Client: Which surface does this minibinder cover on its target, a DUF4468 domain-containing protein from unclassified Sulfuricurvum?

Target sequence: MKIIFLLAAFWVNVLMADTPSTAVNEGNEGYKQREIMYSVDELFEGLKKTLMQSKMNIVTVTKENGVITARGDQYNKDTITEITVSISFKPVTPTTSSVGMIASYNVMEKKANTGQVGFAGISLPIPVPLTGRYAMIGSGHINDSAWYQGFYNSLDKILFEEKMKSL

Starting binder: MLKLEKIETEDDDTVAYRTYDKDKNTDYYLIYGPSRFNGKDDGKKKFTLIVVKYKDDNATVKIYEFKSPDDLVAKFKELVAQ

Predicted complex (target, then binder):
């Protein structure tokens, strides 16, 4: 499991790079879409394998409408980062397809059961009951082109491997 | 029926398979990855077939690049059937 933890560190770096700006780049997102030189059936099977290899749980599949949603959780010492992906795909020709994806994140911080009250920079050790186990401390879309390129690179490798196995 | 076996690559961006046809003394390499064999590098990954025919102490190398995996497979099957 330590190898999986190292991959999660890569994802955290991506999320920090996307922190300050809101909605600025939504109109220029061609890197979220790809032409795939495989049939839609091949693409669908490849997408499922790629998501599972990325430790994502597939939440919904509507093959006839060309939609897959998936979710993955990354656990750090005091936070949980939830990644949700929405994938749309369609045939273009009998042997080619198109795919697009949008990934979102929520960063949740684990809260302590007791709080402290302070005035003028002095903390008083008074237990204060807190509600809720987690507080969202960050959210947004993943707009790092390298993140999507990494997913599509994995997909392309899986598609080719499956084609070679079928010979 | 030739059996394709995955071979190791030094590049994480490349996936390669090999088969050897002893009747023709010929290696076939089926590759997906960056185009590095023809001196053109547009940053796009291609489907490449490399054919190495051995004769005497020499080898003849032919390289084919394709935009689709079906074209790669079709060329491979064509050459194997000759």
């Amino acid at each position: 499991m330590k190898i999986i933890f190292l991959l999660a560190a890569f994802w955290v770096n991506v999320l920090m790079a996307d922190t300050p700006s809101t909605a600025v780049n939504e109109g220029n997102e061609g890197y979220k879409q790809r032409e795939i030189m495989y049939s839609v059936d091949e693409l669908f099977e490849g997408l499922k394998k790629t998501l599972m290899q990325s430790k994502m749980n597939i939440v919904t599949v509507t093959k006839e409408n060309g939609v897959i949603t998936a979710r993955g959780d990354q656990y750090n010492k005091d936070t949980i980062t939830e990644i949700t992906v929405s994938i749309s795909f369609k045939p273009v020709t009998p042997t080619t397809s198109s795919v697009g994806m949008i990934a979102s994140y929520n960063v949740m911080e684990k809260k302590a059961n007791t709080g402290q009250v302070g005035f003028a920079g002095i903390s008083l050790p008074i237990p204060v009951p807190l509600t809720g186990r987690y507080a969202m401390i960050g959210s947004g879309h993943i707009n790092d082109s390298a993140w999507y390129q990494g997913f599509y690179n994995s997909l392309d490798k899986i598609l080719f491997e499956e084609k070679m196995k079928s010979l | 029926m030739l059996k394709l076996e995955k071979i190791e690559t030094e590049d994480d961006d490349t996936v390669a398979y090999r088969t050897y046809d002893k009747d023709k003394n010929t290696d076939y390499y089926l590759i997906y990855g960056p185009s590095r064999f023809n001196g053109k590098d547009d940053g796009k990954k291609k489907f490449t077939l490399i054919v190495v025919k051995y004769k005497d102490d020499n080898a003849t190398v032919k390289i084919y690049e394709f935009k689709s995996p079906d074209d790669l497979v079709a060329k491979f099957k064509e050459l194997v059937a000759q």

Consultant: It covers a helical face running from the target's Asn153 to Met164, plus loop residues Met37, Tyr38 and Leu167. Hydrophobic Phe160 and Met164 lie among charged Asp156, Lys157, Glu161 and Lys163. All structures and binding outcomes here come from computation, with nothing measured.

Client: What does Asp70→Gln do in the binder's helix?

Consultant: Predicted binding is essentially unchanged. Asp70 forms a salt bridge with the target's Lys163 but sits near like-charged Glu42. Gln gives up both, hydrogen-bonding to the target's Met37 backbone and resting against Thr95, while the binder's Ser68 loses its contact. The gains and losses may cancel, and the start remains the running best.

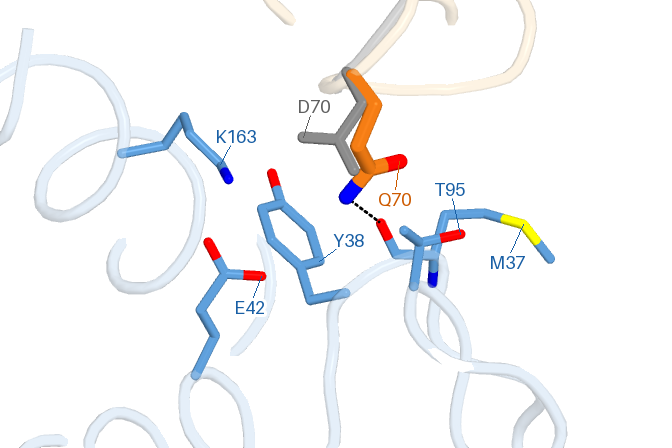
Asp70→Gln near target Met37, Glu42, Thr95 and Lys163, with the old side chain gray, the new one orange and target residues blue. Throughout, dashed lines are the polar contacts of just the one model drawn; the discussion ignores those that don't recur across predictions.

Client: What about Leu4→Glu/Ile31→Val?

Consultant: The pair is predicted to diminish binding, so it is dropped. The binder shifts, but loop position 4 still meets the target's Leu167, and strand position 31 still only grazes Phe160. A charged group may suit Leu167 poorly, though neither edit is isolated.

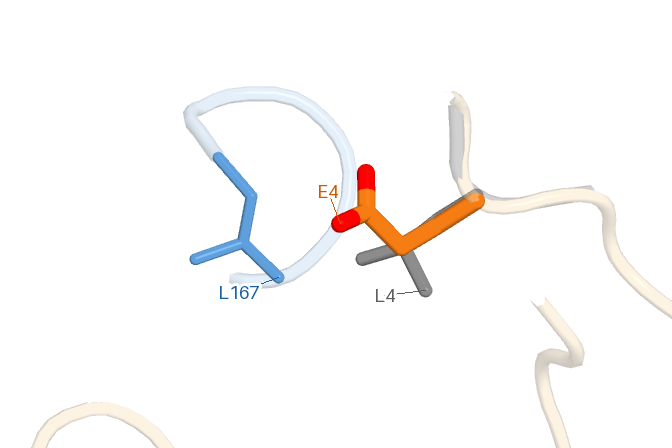
Leu4→Glu beside target Leu167, with the old binder overlaid on the new pose.

Client: And Leu4→Ala/Leu30→Phe?

Consultant: This design is also predicted to diminish binding and is set aside. Ala4 largely loses the leucine's contact with the target's Leu167. On the second strand, Phe30 keeps the target's Met164 and reaches Leu167, but the binder moves, losing its Lys6 salt bridge to Glu161 and its Ser68 contact. The ring may be an awkward substitute for the packing of two leucines.

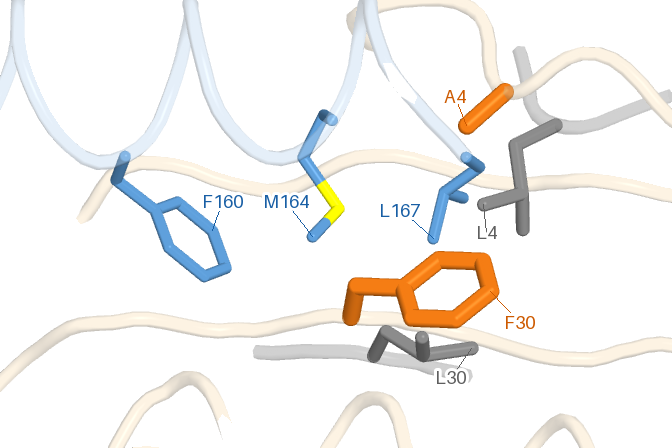
Leu4→Ala/Leu30→Phe with target Phe160, Met164 and Leu167.

Client: How does Asp13→Asn fare?

Consultant: Predicted binding holds level, and the edit is not kept. Either loop side chain only brushes the target's Asn153 and Lys157, so the charge seems to matter little.

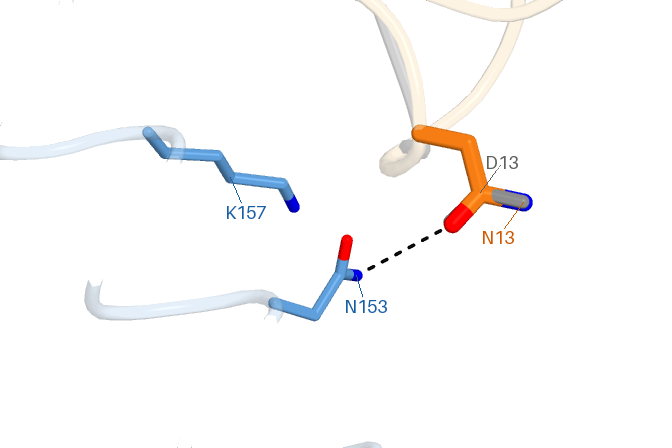
Asp13→Asn near target Asn153 and Lys157, with the old binder overlaid on the new pose.

Client: What happens with Leu30→Arg?

Consultant: It is predicted to diminish binding sharply and is discarded. Leu30 lies against the target's Met164, whereas the arginine design has no reliable placement. A long, charged side chain probably fits this hydrophobic spot badly.

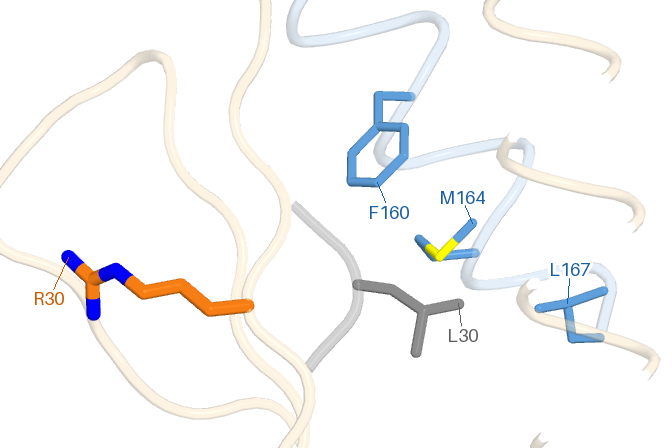
Leu30→Arg overlaid on the earlier pose, near target Phe160, Met164 and Leu167.

Client: And Phe47→Leu/Ser68→Pro?

Consultant: Together they are predicted to diminish binding greatly, so neither stays. Phe47, on the third strand, bridges the target's Tyr38 and Phe160, and Ser68 touches Met37 just before the binder's helix. No trustworthy complex emerges after the edits. Losing the aromatic ring, constraining the backbone, or both could be responsible.

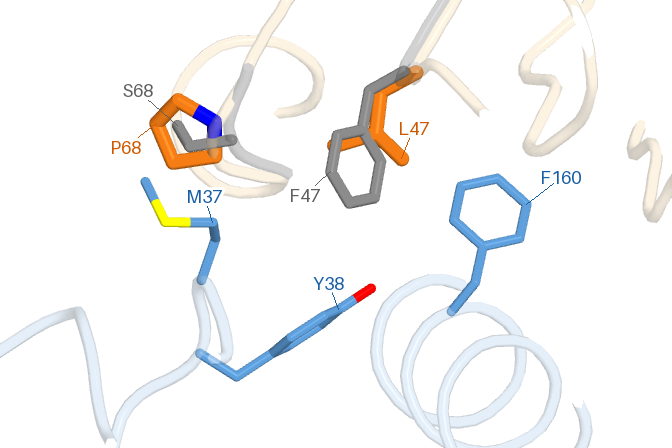
Phe47→Leu/Ser68→Pro with target Met37, Tyr38 and Phe160.

Client: What comes of Asp12→Met/Ser68→Thr?

Consultant: Binding is predicted to stay about the same, and the start stands. Loop position 12 hydrogen-bonds to the target's Lys157 through a backbone contact, which survives the side-chain swap. Thr68 touches the target's Met37 as serine does.

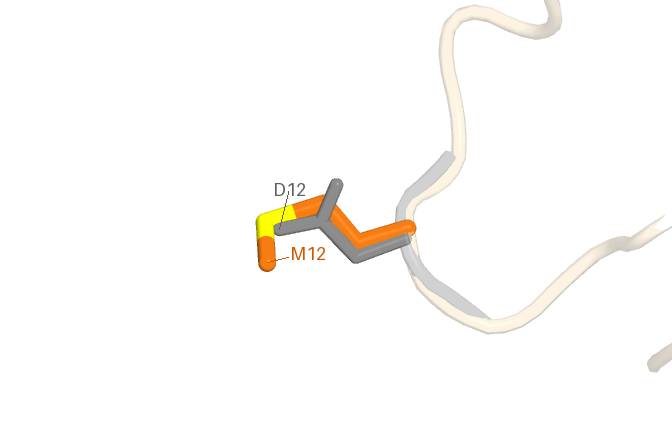
Close-up of Asp12→Met, with the old binder overlaid on the new pose.

Client: What about Tyr32→Pro/Phe47→Pro?

Consultant: That combination is predicted to diminish binding severely and is rejected. Tyr32 hydrogen-bonds to the target's Asp156 and, like Phe47, presses against Phe160. With the prolines, the binder's position is uncertain. Both rings are gone, and proline lacks the backbone NH used in strand pairing, so the sheet may suffer too.

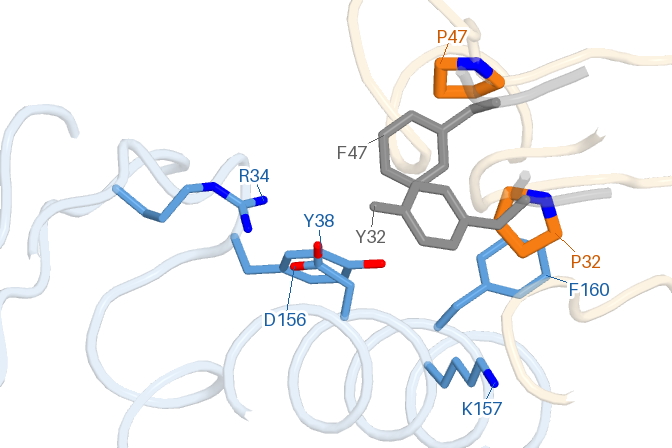
Tyr32→Pro/Phe47→Pro overlaid on the earlier pose, near target Tyr38, Asp156, Lys157 and Phe160.

Client: How about Asn38→Val in a binder loop?

Consultant: This edit is predicted to boost binding, giving a new running best. Neither side chain makes lasting contact with the target. The pose shifts, but the contacts do not explain the gain.

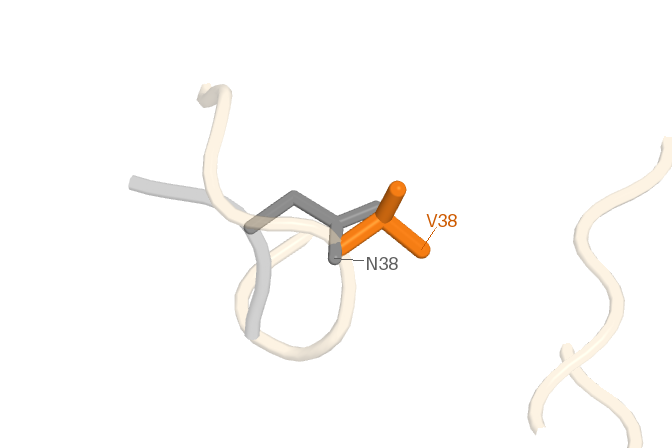
Close-up of Asn38→Val, with no target residue near enough to draw.

Client: And Leu30→Tyr/Tyr32→His on that design?

Consultant: The pair is predicted to diminish binding steeply and is not adopted. The original residues cover the target's Met164, Asp156 and Phe160, while the edited binder finds no dependable pose. Tyr30 may be too bulky, or His32 too small and polar, but their effects cannot be separated.

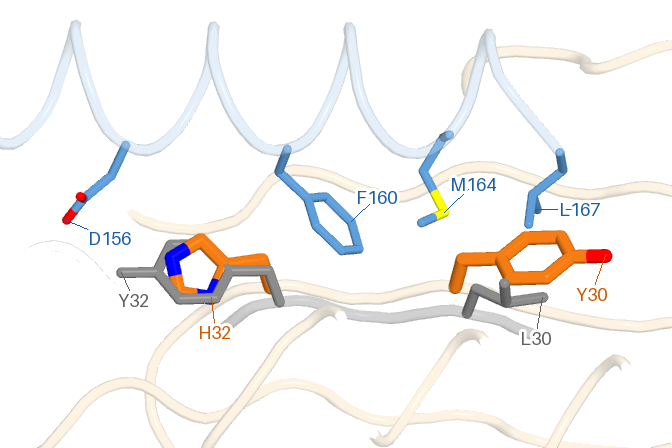
Leu30→Tyr/Tyr32→His with target Asp156, Phe160, Met164 and Leu167.

Client: What does Ala16→Gln/Asp41→Asn do?

Consultant: It is predicted to boost binding, and both edits join the running best. Position 16 is on the first strand and 41 is in a loop. Neither steadily touches the target before or after, so the cause is unclear.

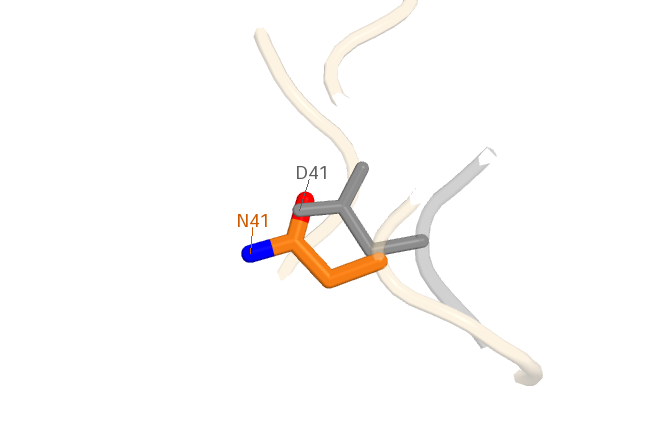
Close-up of Asp41→Asn, with no target residue near enough to draw.

Client: What about Tyr32→Trp/Phe37→Lys/Lys45→Gln?

Consultant: The trio is predicted to boost binding, and all three carry forward. Trp32 gives up the hydrogen bond to the target's Asp156 but lies across Asp156, Lys157 and Phe160. The binder's Asp12 gains a backbone hydrogen bond to Asn153. Among the loop edits, position 45 loses its faint touch on Asn153, and position 37 has no steady contact either way. The broader ring plausibly helps, although no design isolates it.

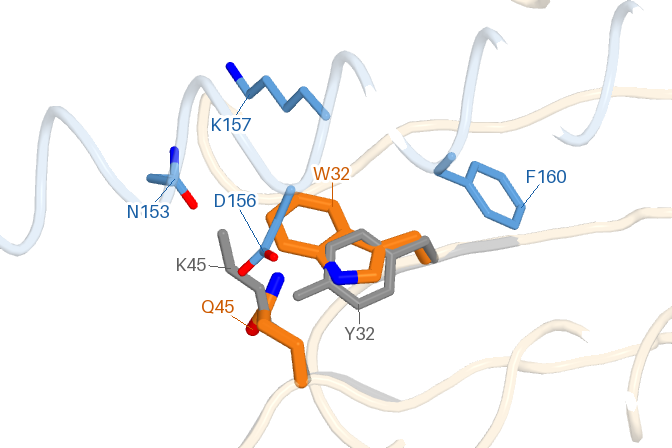
Tyr32→Trp/Lys45→Gln with target Asn153, Asp156, Lys157 and Phe160.

Client: And Tyr54→His/Ala59→Pro?

Consultant: These are predicted to boost binding, and the design becomes the running best. Both are loop positions without persistent target contact, old or new. Proline might stiffen its loop, but the interface offers no explanation.

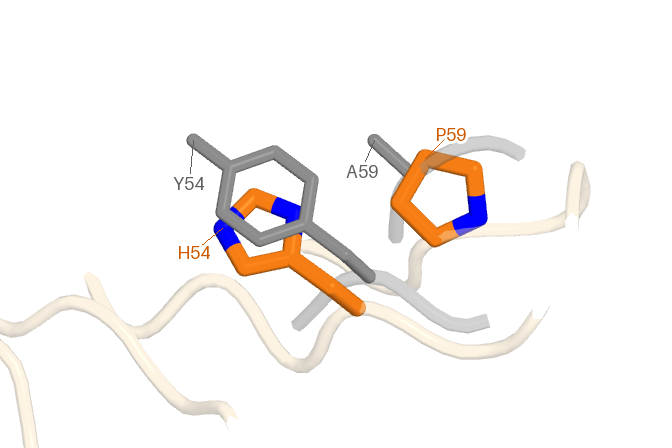
Close-up of Tyr54→His/Ala59→Pro, with no target residue near enough to draw.

Client: How does Tyr17→Phe/Gly33→Ala/Arg36→Asp compare?

Consultant: Predicted binding hardly moves, so the running best stays. On the first strand, Phe17 keeps tyrosine's contacts with the target's Phe160, Glu161 and Met164, suggesting the hydroxyl is dispensable. Positions 33 and 36 have no steady contact. As the binder shifts, its Val15 and Gln45 gain contacts and Asp70 moves away from Glu42, but Asp12 loses the target's Asn153 and Phe47 loses Tyr38.

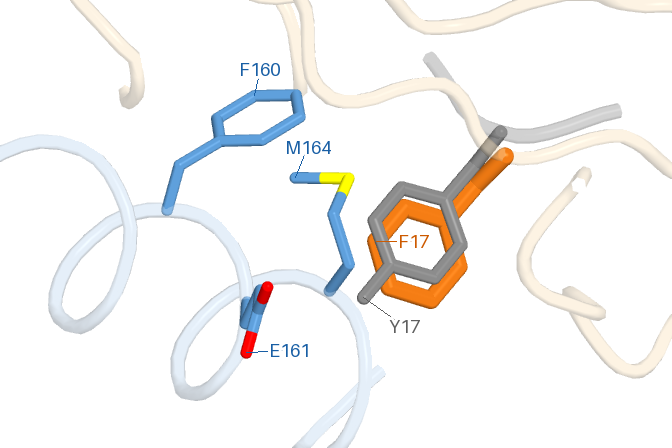
Tyr17→Phe with target Phe160, Glu161 and Met164.

Client: What about Lys40→Arg?

Consultant: It makes no clear difference to predicted binding and is left out. This loop position keeps its positive charge and has no regular partner on the target.

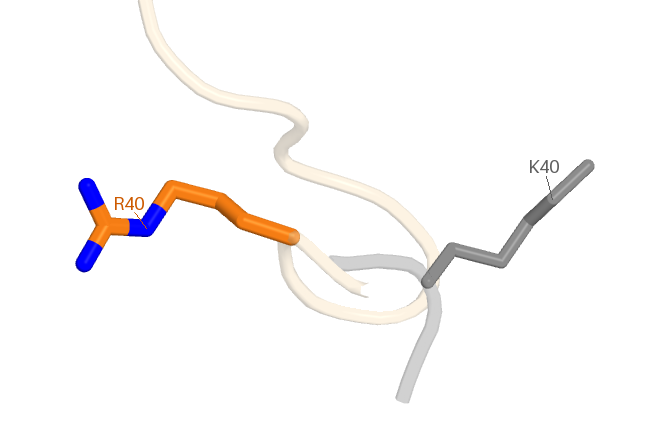
Close-up of Lys40→Arg, with the old binder overlaid on the new pose.

Client: And Ser68→Arg?

Consultant: The predicted effect is neutral, and serine stays. Ser68 now only skims the target's Met37, while arginine reaches Thr95 with a hydrogen bond. That bond may be too exposed to water to add much.

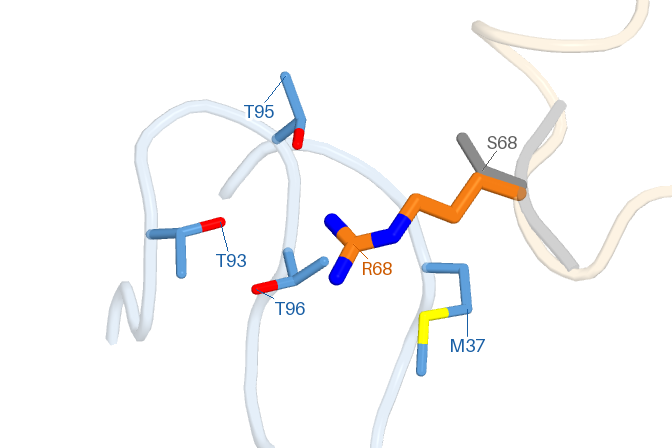
Ser68→Arg with target Met37, Thr93, Thr95 and Thr96.

Client: Which design is best overall?

Consultant: It is the one carrying Ala16→Gln/Tyr32→Trp/Phe37→Lys/Asn38→Val/Asp41→Asn/Lys45→Gln/Tyr54→His/Ala59→Pro. It is predicted to bind far better than the start, with a confidently modelled interface.

Its sequence: MLKLEKIETEDDDTVQYRTYDKDKNTDYYLIWGPSRKVGKNDGKQKFTLIVVKHKDDNPTVKIYEFKSPDDLVAKFKELVAQ

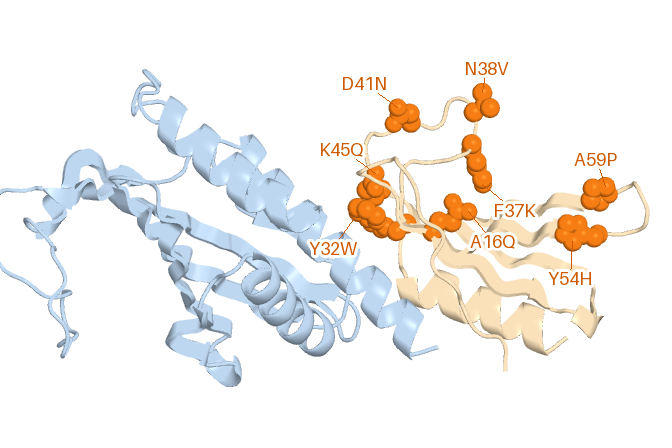
The whole final complex, with the target pale blue, the binder pale orange and side chains that differ from the start as orange spheres.

Client: What does this target want from a binder?

Consultant: The predictions favor hydrophobic cover for the target's Phe160, supplied by the binder's Val15, Leu72 and aromatic rings at 17, 32 and 47. Tyr or Phe serves at 17, and the best design has Trp at 32. They favor leucines at binder positions 4 and 30 against Met164, with Leu4, Val73 and Phe76 on Leu167, and Pro69 against Met37 and Tyr38.

Around that patch, the binder's Lys6 and Asp70 pair with Glu161 and Lys163, though Gln does about as well at 70, and position 12 makes backbone hydrogen bonds. Edits away from the interface can also help, for reasons the contacts leave open.

The predictions argue against arginine at 30. Less certainly, because these edits come in pairs, they disfavor rings at 30, a small or charged residue at 4, proline in the contacting strands, and shrinking the aromatics at 32 and 47.